# Reading a nanobody interface through its substitutions

Target, a deazaflavin-dependent nitroreductase family protein from Mycobacteriaceae: MPDESPSAEYRWAPPDLDELKKSAVGDAPSSTAINDDTIQQFRANNGAIVQGLFAGMRGLLLHTVGAKSGAPRVTPLYRFDFEERWHVVGADGGSPKAPAWVHNLRAVTQACVEVGSNTGTGTTIHEVRVRELSEPERRRVWNALRQEIPHVDRFQANTKRVIPIFELSRA

Starting nanobody: QVQLQESGGGLVQAGGSLRLSCAASGSISSDASVGWYRQAPGKQRELVAVILLVIINYADSVKGRFTISRDNAKNTVYLQMDSLRPEDTAVYYCNAQSVFDPDLNYWGQGTQVTVSS

The target site centres on the strands and loop from His63 to Val74, flanked by Asn35 to Arg43, Ala107 to Cys112, Ile125 and Glu127. The nanobody approaches with its three CDR loops and framework residues Tyr37 and Leu47. Numbering is sequential along each chain and follows no antibody scheme.

Every structure and binding outcome here is computed rather than measured. Each mutant is made from, and compared with, the working design, meaning the best so far.

## 1. I55L

Does I55L weaken or strengthen binding to the target?

Result: It is predicted to weaken it greatly. Ile55 in CDR2 rests against target His63 and Val65, whereas the leucine mutant cannot be placed reliably. The two side chains differ only in branching, so shape may matter here. Isoleucine stays.

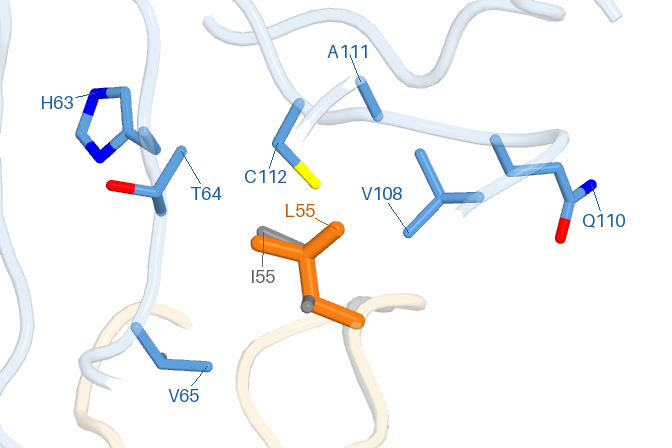
I55L near target His63, Val65 and Ala111, with the old side chain gray, the new one orange and target residues blue. These views use one predicted model apiece and draw its polar contacts as dashes; only those that persist from model to model count as bonds in the text.

## 2. V99Y

What is the predicted effect of V99Y on complex formation?

Result: It is favoured. Val99 in CDR3 reaches only target Pro72. Tyrosine lies against target Ile39, Pro72, Arg73 and Val74 and hydrogen-bonds to Asp36, so a broad ring with a polar tip seems to suit this mixed surface. Binder Ile55 also gains target Ala111, and binder Asn57 bonds to the target's Ala67 backbone. This becomes the working design.

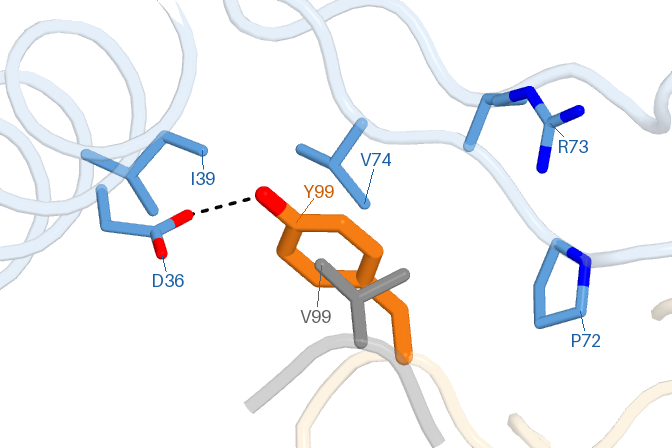
V99Y with target Asp36, Ile39 and Pro72 to Val74.

## 3. S33H

Could S33H weaken the interaction with the target?

Result: Yes, the prediction is much weaker. Ser33 in CDR1 touches target Pro72 and hydrogen-bonds to the Gly70 backbone. Histidine yields no dependable complex, perhaps because its ring crowds this close approach. Serine stays.

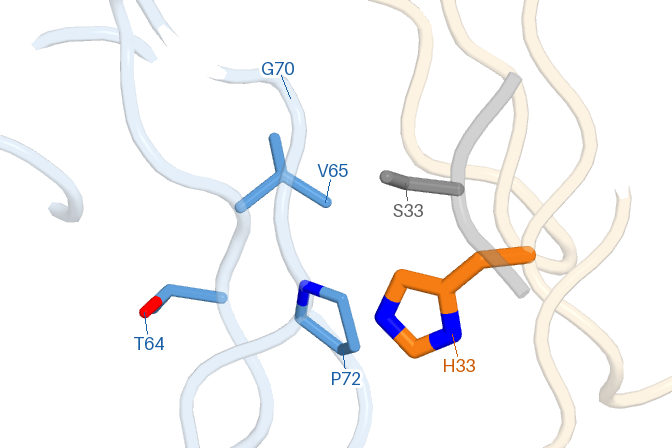
S33H beside target Gly70 and Pro72.

## 4. Y99L

Up, down or flat: how does Y99L affect binding?

Result: Sharply down, in the prediction. Leucine gives up all of tyrosine's partners, including target Asp36, and meets target His63 instead. Binder Ile55, Asn57 and Phe100 lose contacts too, suggesting that the ring helps position the whole nanobody. Tyrosine stays.

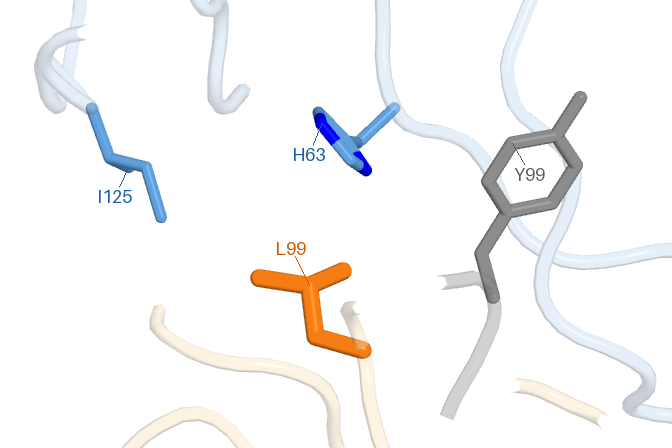
Y99L near target His63 and Ile125, with the old binder laid onto the new pose.

## 5. L53R

Is binding to the target worse or better with L53R?

Result: Better, as modelled. Leu53 in CDR2 contacts target Cys112, and arginine extends to Ile125 as well, although binder Leu52 loses target Pro72. No salt bridge appears, so the benefit probably comes from arginine's long hydrocarbon stem. The substitution joins V99Y in the working design.

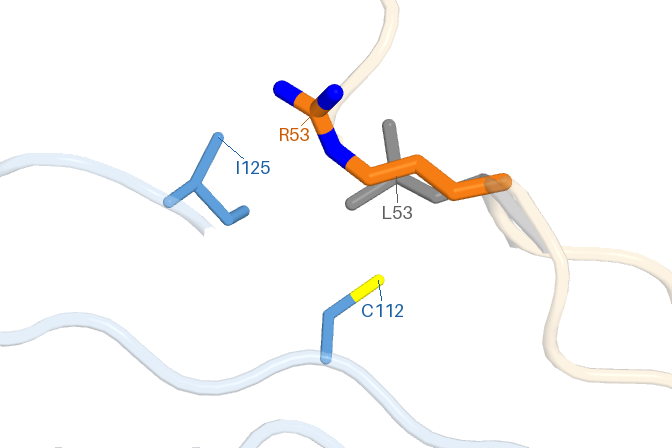
L53R with target Cys112 and Ile125.

## 6. N57A

Does N57A weaken or strengthen binding?

Result: Neither; predicted binding holds about steady. In CDR2, Asn57's hydrogen bond to the target's Ala67 backbone gives way to glancing contact with Val65, Ala107 and Val108. Binder Leu52 and Phe100 pick up target Pro72 and His63 respectively, which may compensate. Asparagine stays.

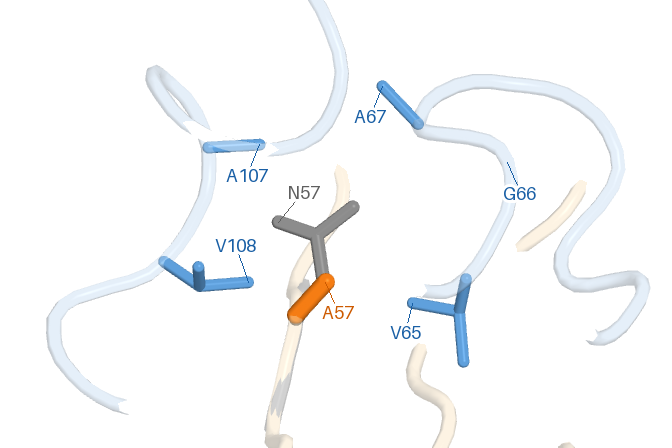
N57A near target Val65, Ala67, Ala107 and Val108.

## 7. V50T+R53I

How is V50T+R53I expected to affect complex formation?

Result: It is strongly disfavoured. Val50 in CDR2 sits against target Val65 and Gly70, and Arg53 against Cys112 and Ile125, but the mutant has no trustworthy placement. Threonine adds polarity to a nonpolar contact and isoleucine shortens the reach, so either could be responsible. Neither is kept.

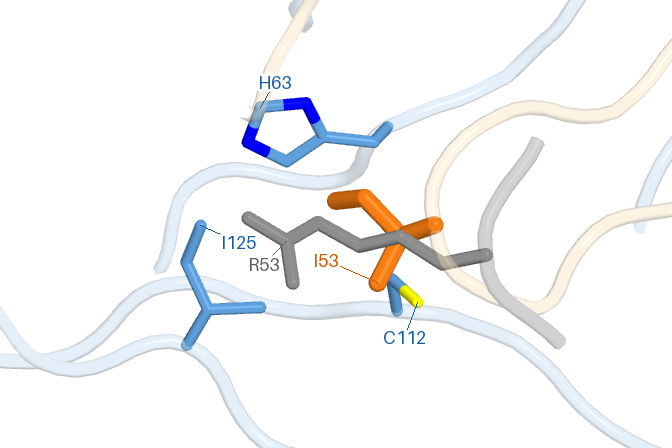
R53I near target His63, Cys112 and Ile125.

## 8. R53P+I56F

Could R53P+I56F weaken the interaction?

Result: Yes, it likely weakens it severely, and the model finds no convincing complex. Proline removes the arginine that spans target Cys112 and Ile125 and may distort CDR2. Phenylalanine adds bulk where binder Ile56 only grazes target Ala107 and Val108. Their effects cannot be separated, and both are dropped.

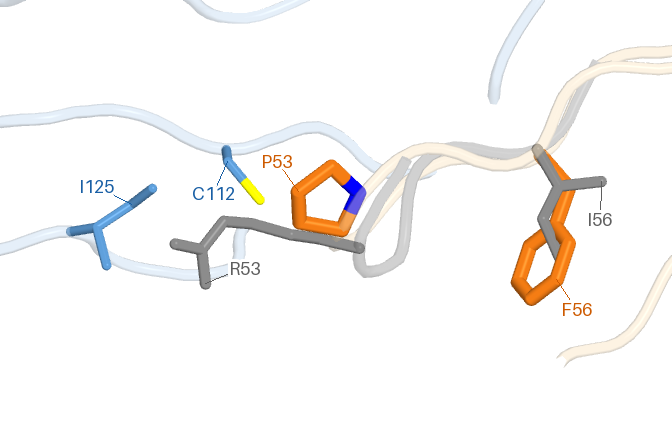
R53P+I56F laid onto the earlier design's pose, with target Cys112 and Ile125.

## 9. Y99A

Does binding go up, go down or stay flat with Y99A?

Result: Down, by prediction. Alanine keeps target Pro72 but loses Asp36, Ile39, Arg73 and Val74. Binder Phe100 trades target Ile39 and Val74 for His63, and binder Ile55 loses target Thr64. Leucine's drop was steeper despite its larger side chain, so size alone cannot explain this position. Tyrosine stays.

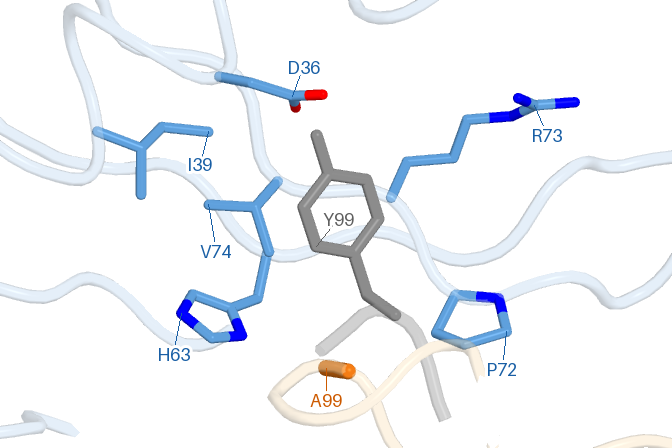
Y99A with target Asp36, Ile39, His63 and Pro72 to Val74.

## 10. S33Y

Is binding worse or better with S33Y?

Result: Far worse, as computed. Ser33 now only brushes target Gly70 and Pro72, yet tyrosine leaves the complex unresolved. As with histidine, the likely problem is too little room for a ring. Serine stays.

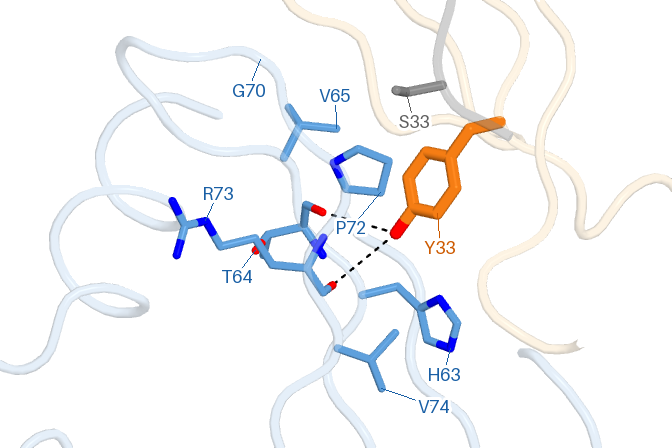
S33Y near target Val65, Gly70 and Pro72.

## 11. V50Y+F100N

Does V50Y+F100N weaken or strengthen binding?

Result: It is predicted to weaken it greatly. Tyr50 keeps target Val65 but loses Gly70. In CDR3, Asn100 exchanges phenylalanine's contacts with target Ile39, Arg43 and Val74 for a hydrogen bond to Arg43. Binder Ser33 gains target Pro72, while binder Ile55 loses target Thr64 and binder Asn57 loses its backbone bond. Bulk at position 50 may displace CDR2, but this pair cannot establish that. Neither is kept.

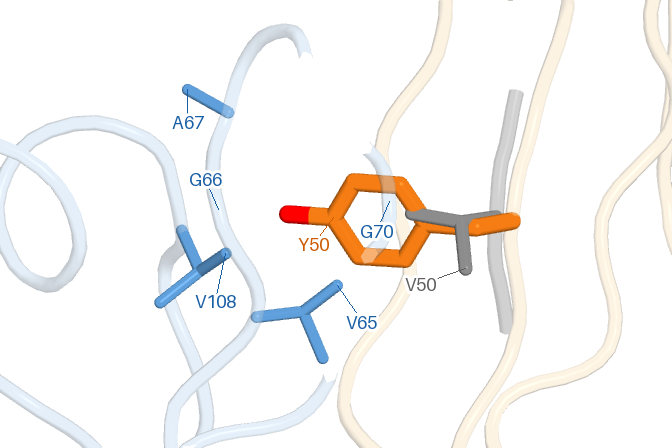
V50Y beside target Val65 to Ala67 and Gly70.

## 12. I55L+F100D

What do you predict I55L+F100D does to complex formation?

Result: The model favours it. Asp100 replaces phenylalanine's contacts with a salt bridge to the positively charged target Arg43. Leu55 keeps target Thr64, Val65 and Ala111 and swaps His63 for Val108, while binder Val54 gains target Ala111. Leucine alone fared badly in the starting design, so its effect may depend on context, and neither substitution can take sole credit. Both enter the working design.

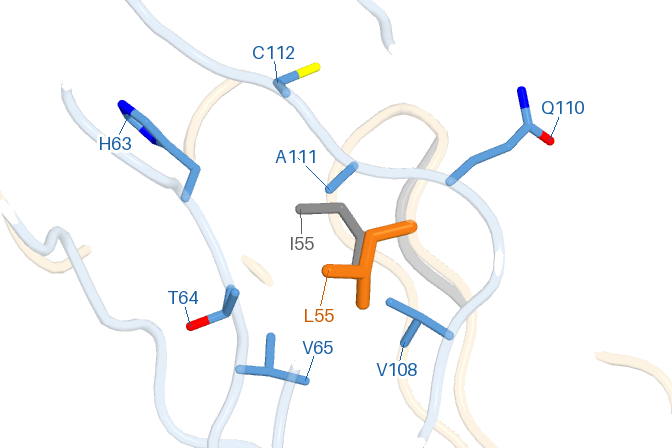
I55L among target His63 to Val65, Val108 and Ala111.

## 13. I56Q

Could I56Q weaken the interaction?

Result: Unlikely; it is expected to stay similar. Both side chains merely skim target Ala107 and Val108, which probably explains why polarity matters little here. Binder Leu52 gains target His63 without evident benefit. Isoleucine stays.

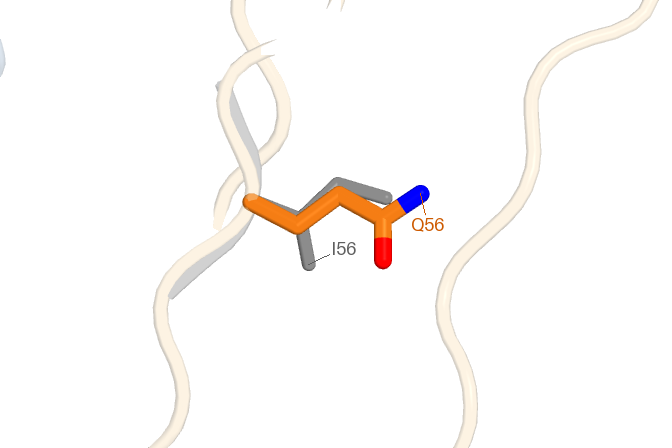
I56Q, with no target residue close enough to be drawn.

## 14. D100N

Up, down or flat: what does D100N do to binding?

Result: About flat, in the model. The salt bridge with target Arg43 becomes a hydrogen bond, so a neutral polar partner appears sufficient. This also points toward V50Y as the problem in mutant 11, although the background differs. Aspartate stays.

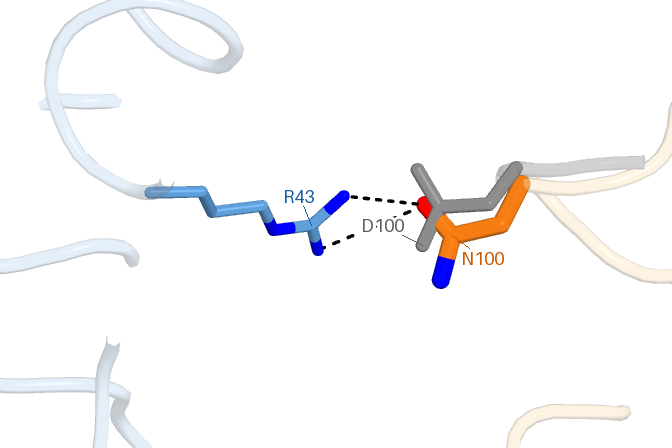
D100N with target Arg43.

## 15. V54N

Is binding worse or better with V54N?

Result: Neither; the prediction is essentially unchanged. In CDR2, asparagine retains valine's contacts with target Gln110, Ala111 and Glu127 and hydrogen-bonds to the backbone of Ala111 and Val128. Binder Asn57 also gains target Val108. The new bonds may only repay the cost of shedding water. Valine stays.

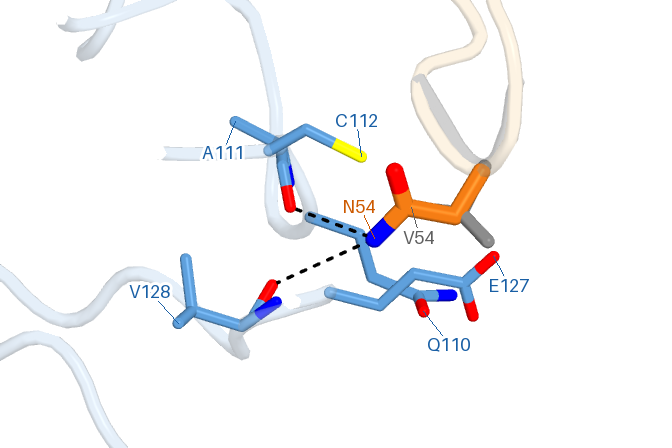
V54N near target Gln110, Ala111, Glu127 and Val128.

## 16. V50L

Does V50L weaken or strengthen binding?

Result: Predicted binding is much weaker, with no credible arrangement of the complex. Leucine is nonpolar like valine but longer, suggesting that space against target Val65 and Gly70 is tight. Valine stays.

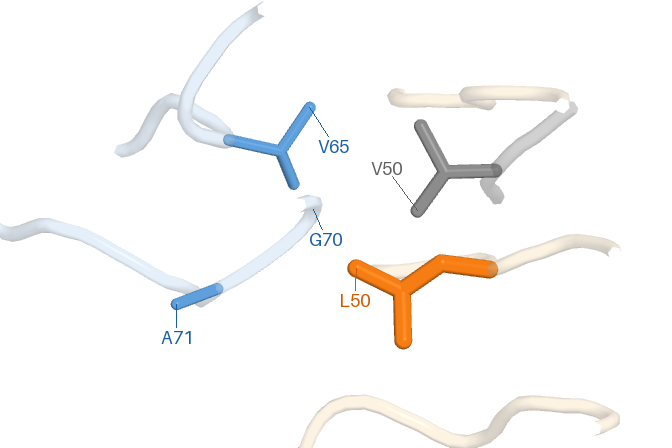
V50L beside target Val65, Gly70 and Ala71.

## 17. R53L

What is the expected effect of R53L on complex formation?

Result: It is disfavoured. Returning to leucine keeps target Cys112 but loses Ile125. This mirrors mutant 5 and supports the inference that reach matters here. Arginine stays.

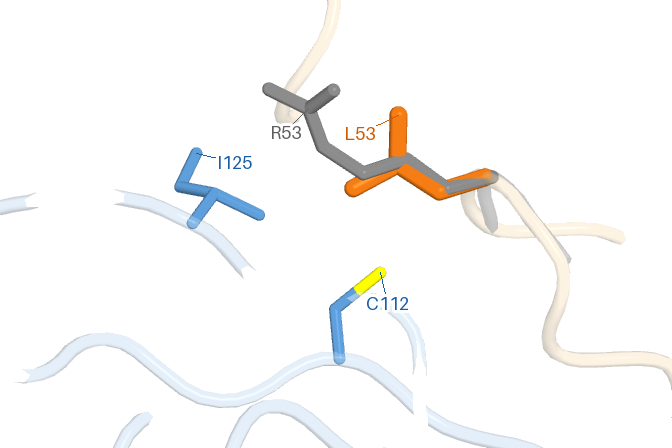
R53L with target Cys112 and Ile125.

## 18. S33D+V50T

Could S33D+V50T weaken the interaction?

Result: Yes, it likely weakens it greatly, leaving the binding geometry uncertain. Aspartate brings charge where Ser33 meets target Pro72, and threonine brings a hydroxyl where Val50 meets target Val65 and Gly70. Burying either could be costly, but neither is tested alone. Both are dropped.

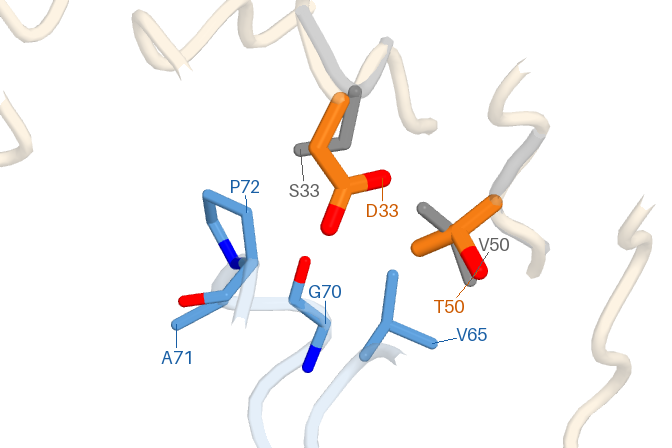
S33D+V50T laid onto the earlier design's pose, with target Val65 and Gly70 to Pro72.

## What the target wants

The best design is mutant 12, carrying L53R+I55L+V99Y+F100D. Its interface is modelled with confidence, and its predicted binding is far better than that of the starting nanobody.

Final sequence: QVQLQESGGGLVQAGGSLRLSCAASGSISSDASVGWYRQAPGKQRELVAVILRVLINYADSVKGRFTISRDNAKNTVYLQMDSLRPEDTAVYYCNAQSYDDPDLNYWGQGTQVTVSS

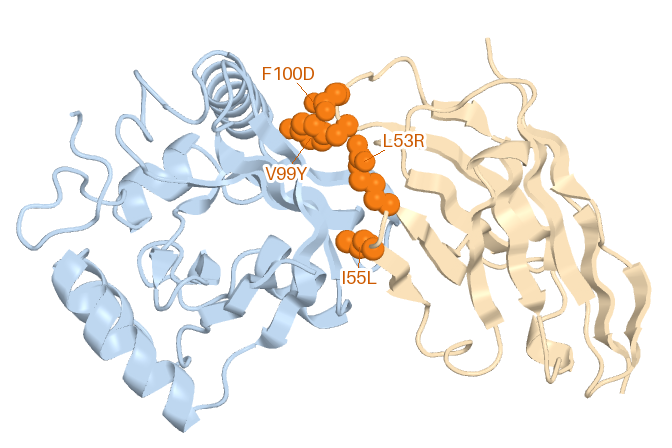
The final complex, with the target pale blue, the binder pale orange and side chains that differ from the start as orange spheres.

In CDR3, the predictions favour tyrosine at binder position 99, covering target Ile39 and Pro72 to Val74 while bonding to Asp36. At position 100, aspartate and asparagine serve about equally as partners for target Arg43.

In CDR2, they favour arginine's reach at 53 toward target Cys112 and Ile125, and compact valine at 50. Position 55 makes largely nonpolar contacts around target Val65, with leucine's value depending on context. Positions 54, 56 and 57 tolerate the single substitutions tried. Binder Tyr37, Leu47, Leu52 and Gln97 also contact the target's Val65 to Pro72 stretch, but their preferences are untested.

The predictions argue against replacing the small serine at 33 with a ring, enlarging the side chain at 50, shortening the one at 53, or exchanging tyrosine at 99 for an aliphatic residue.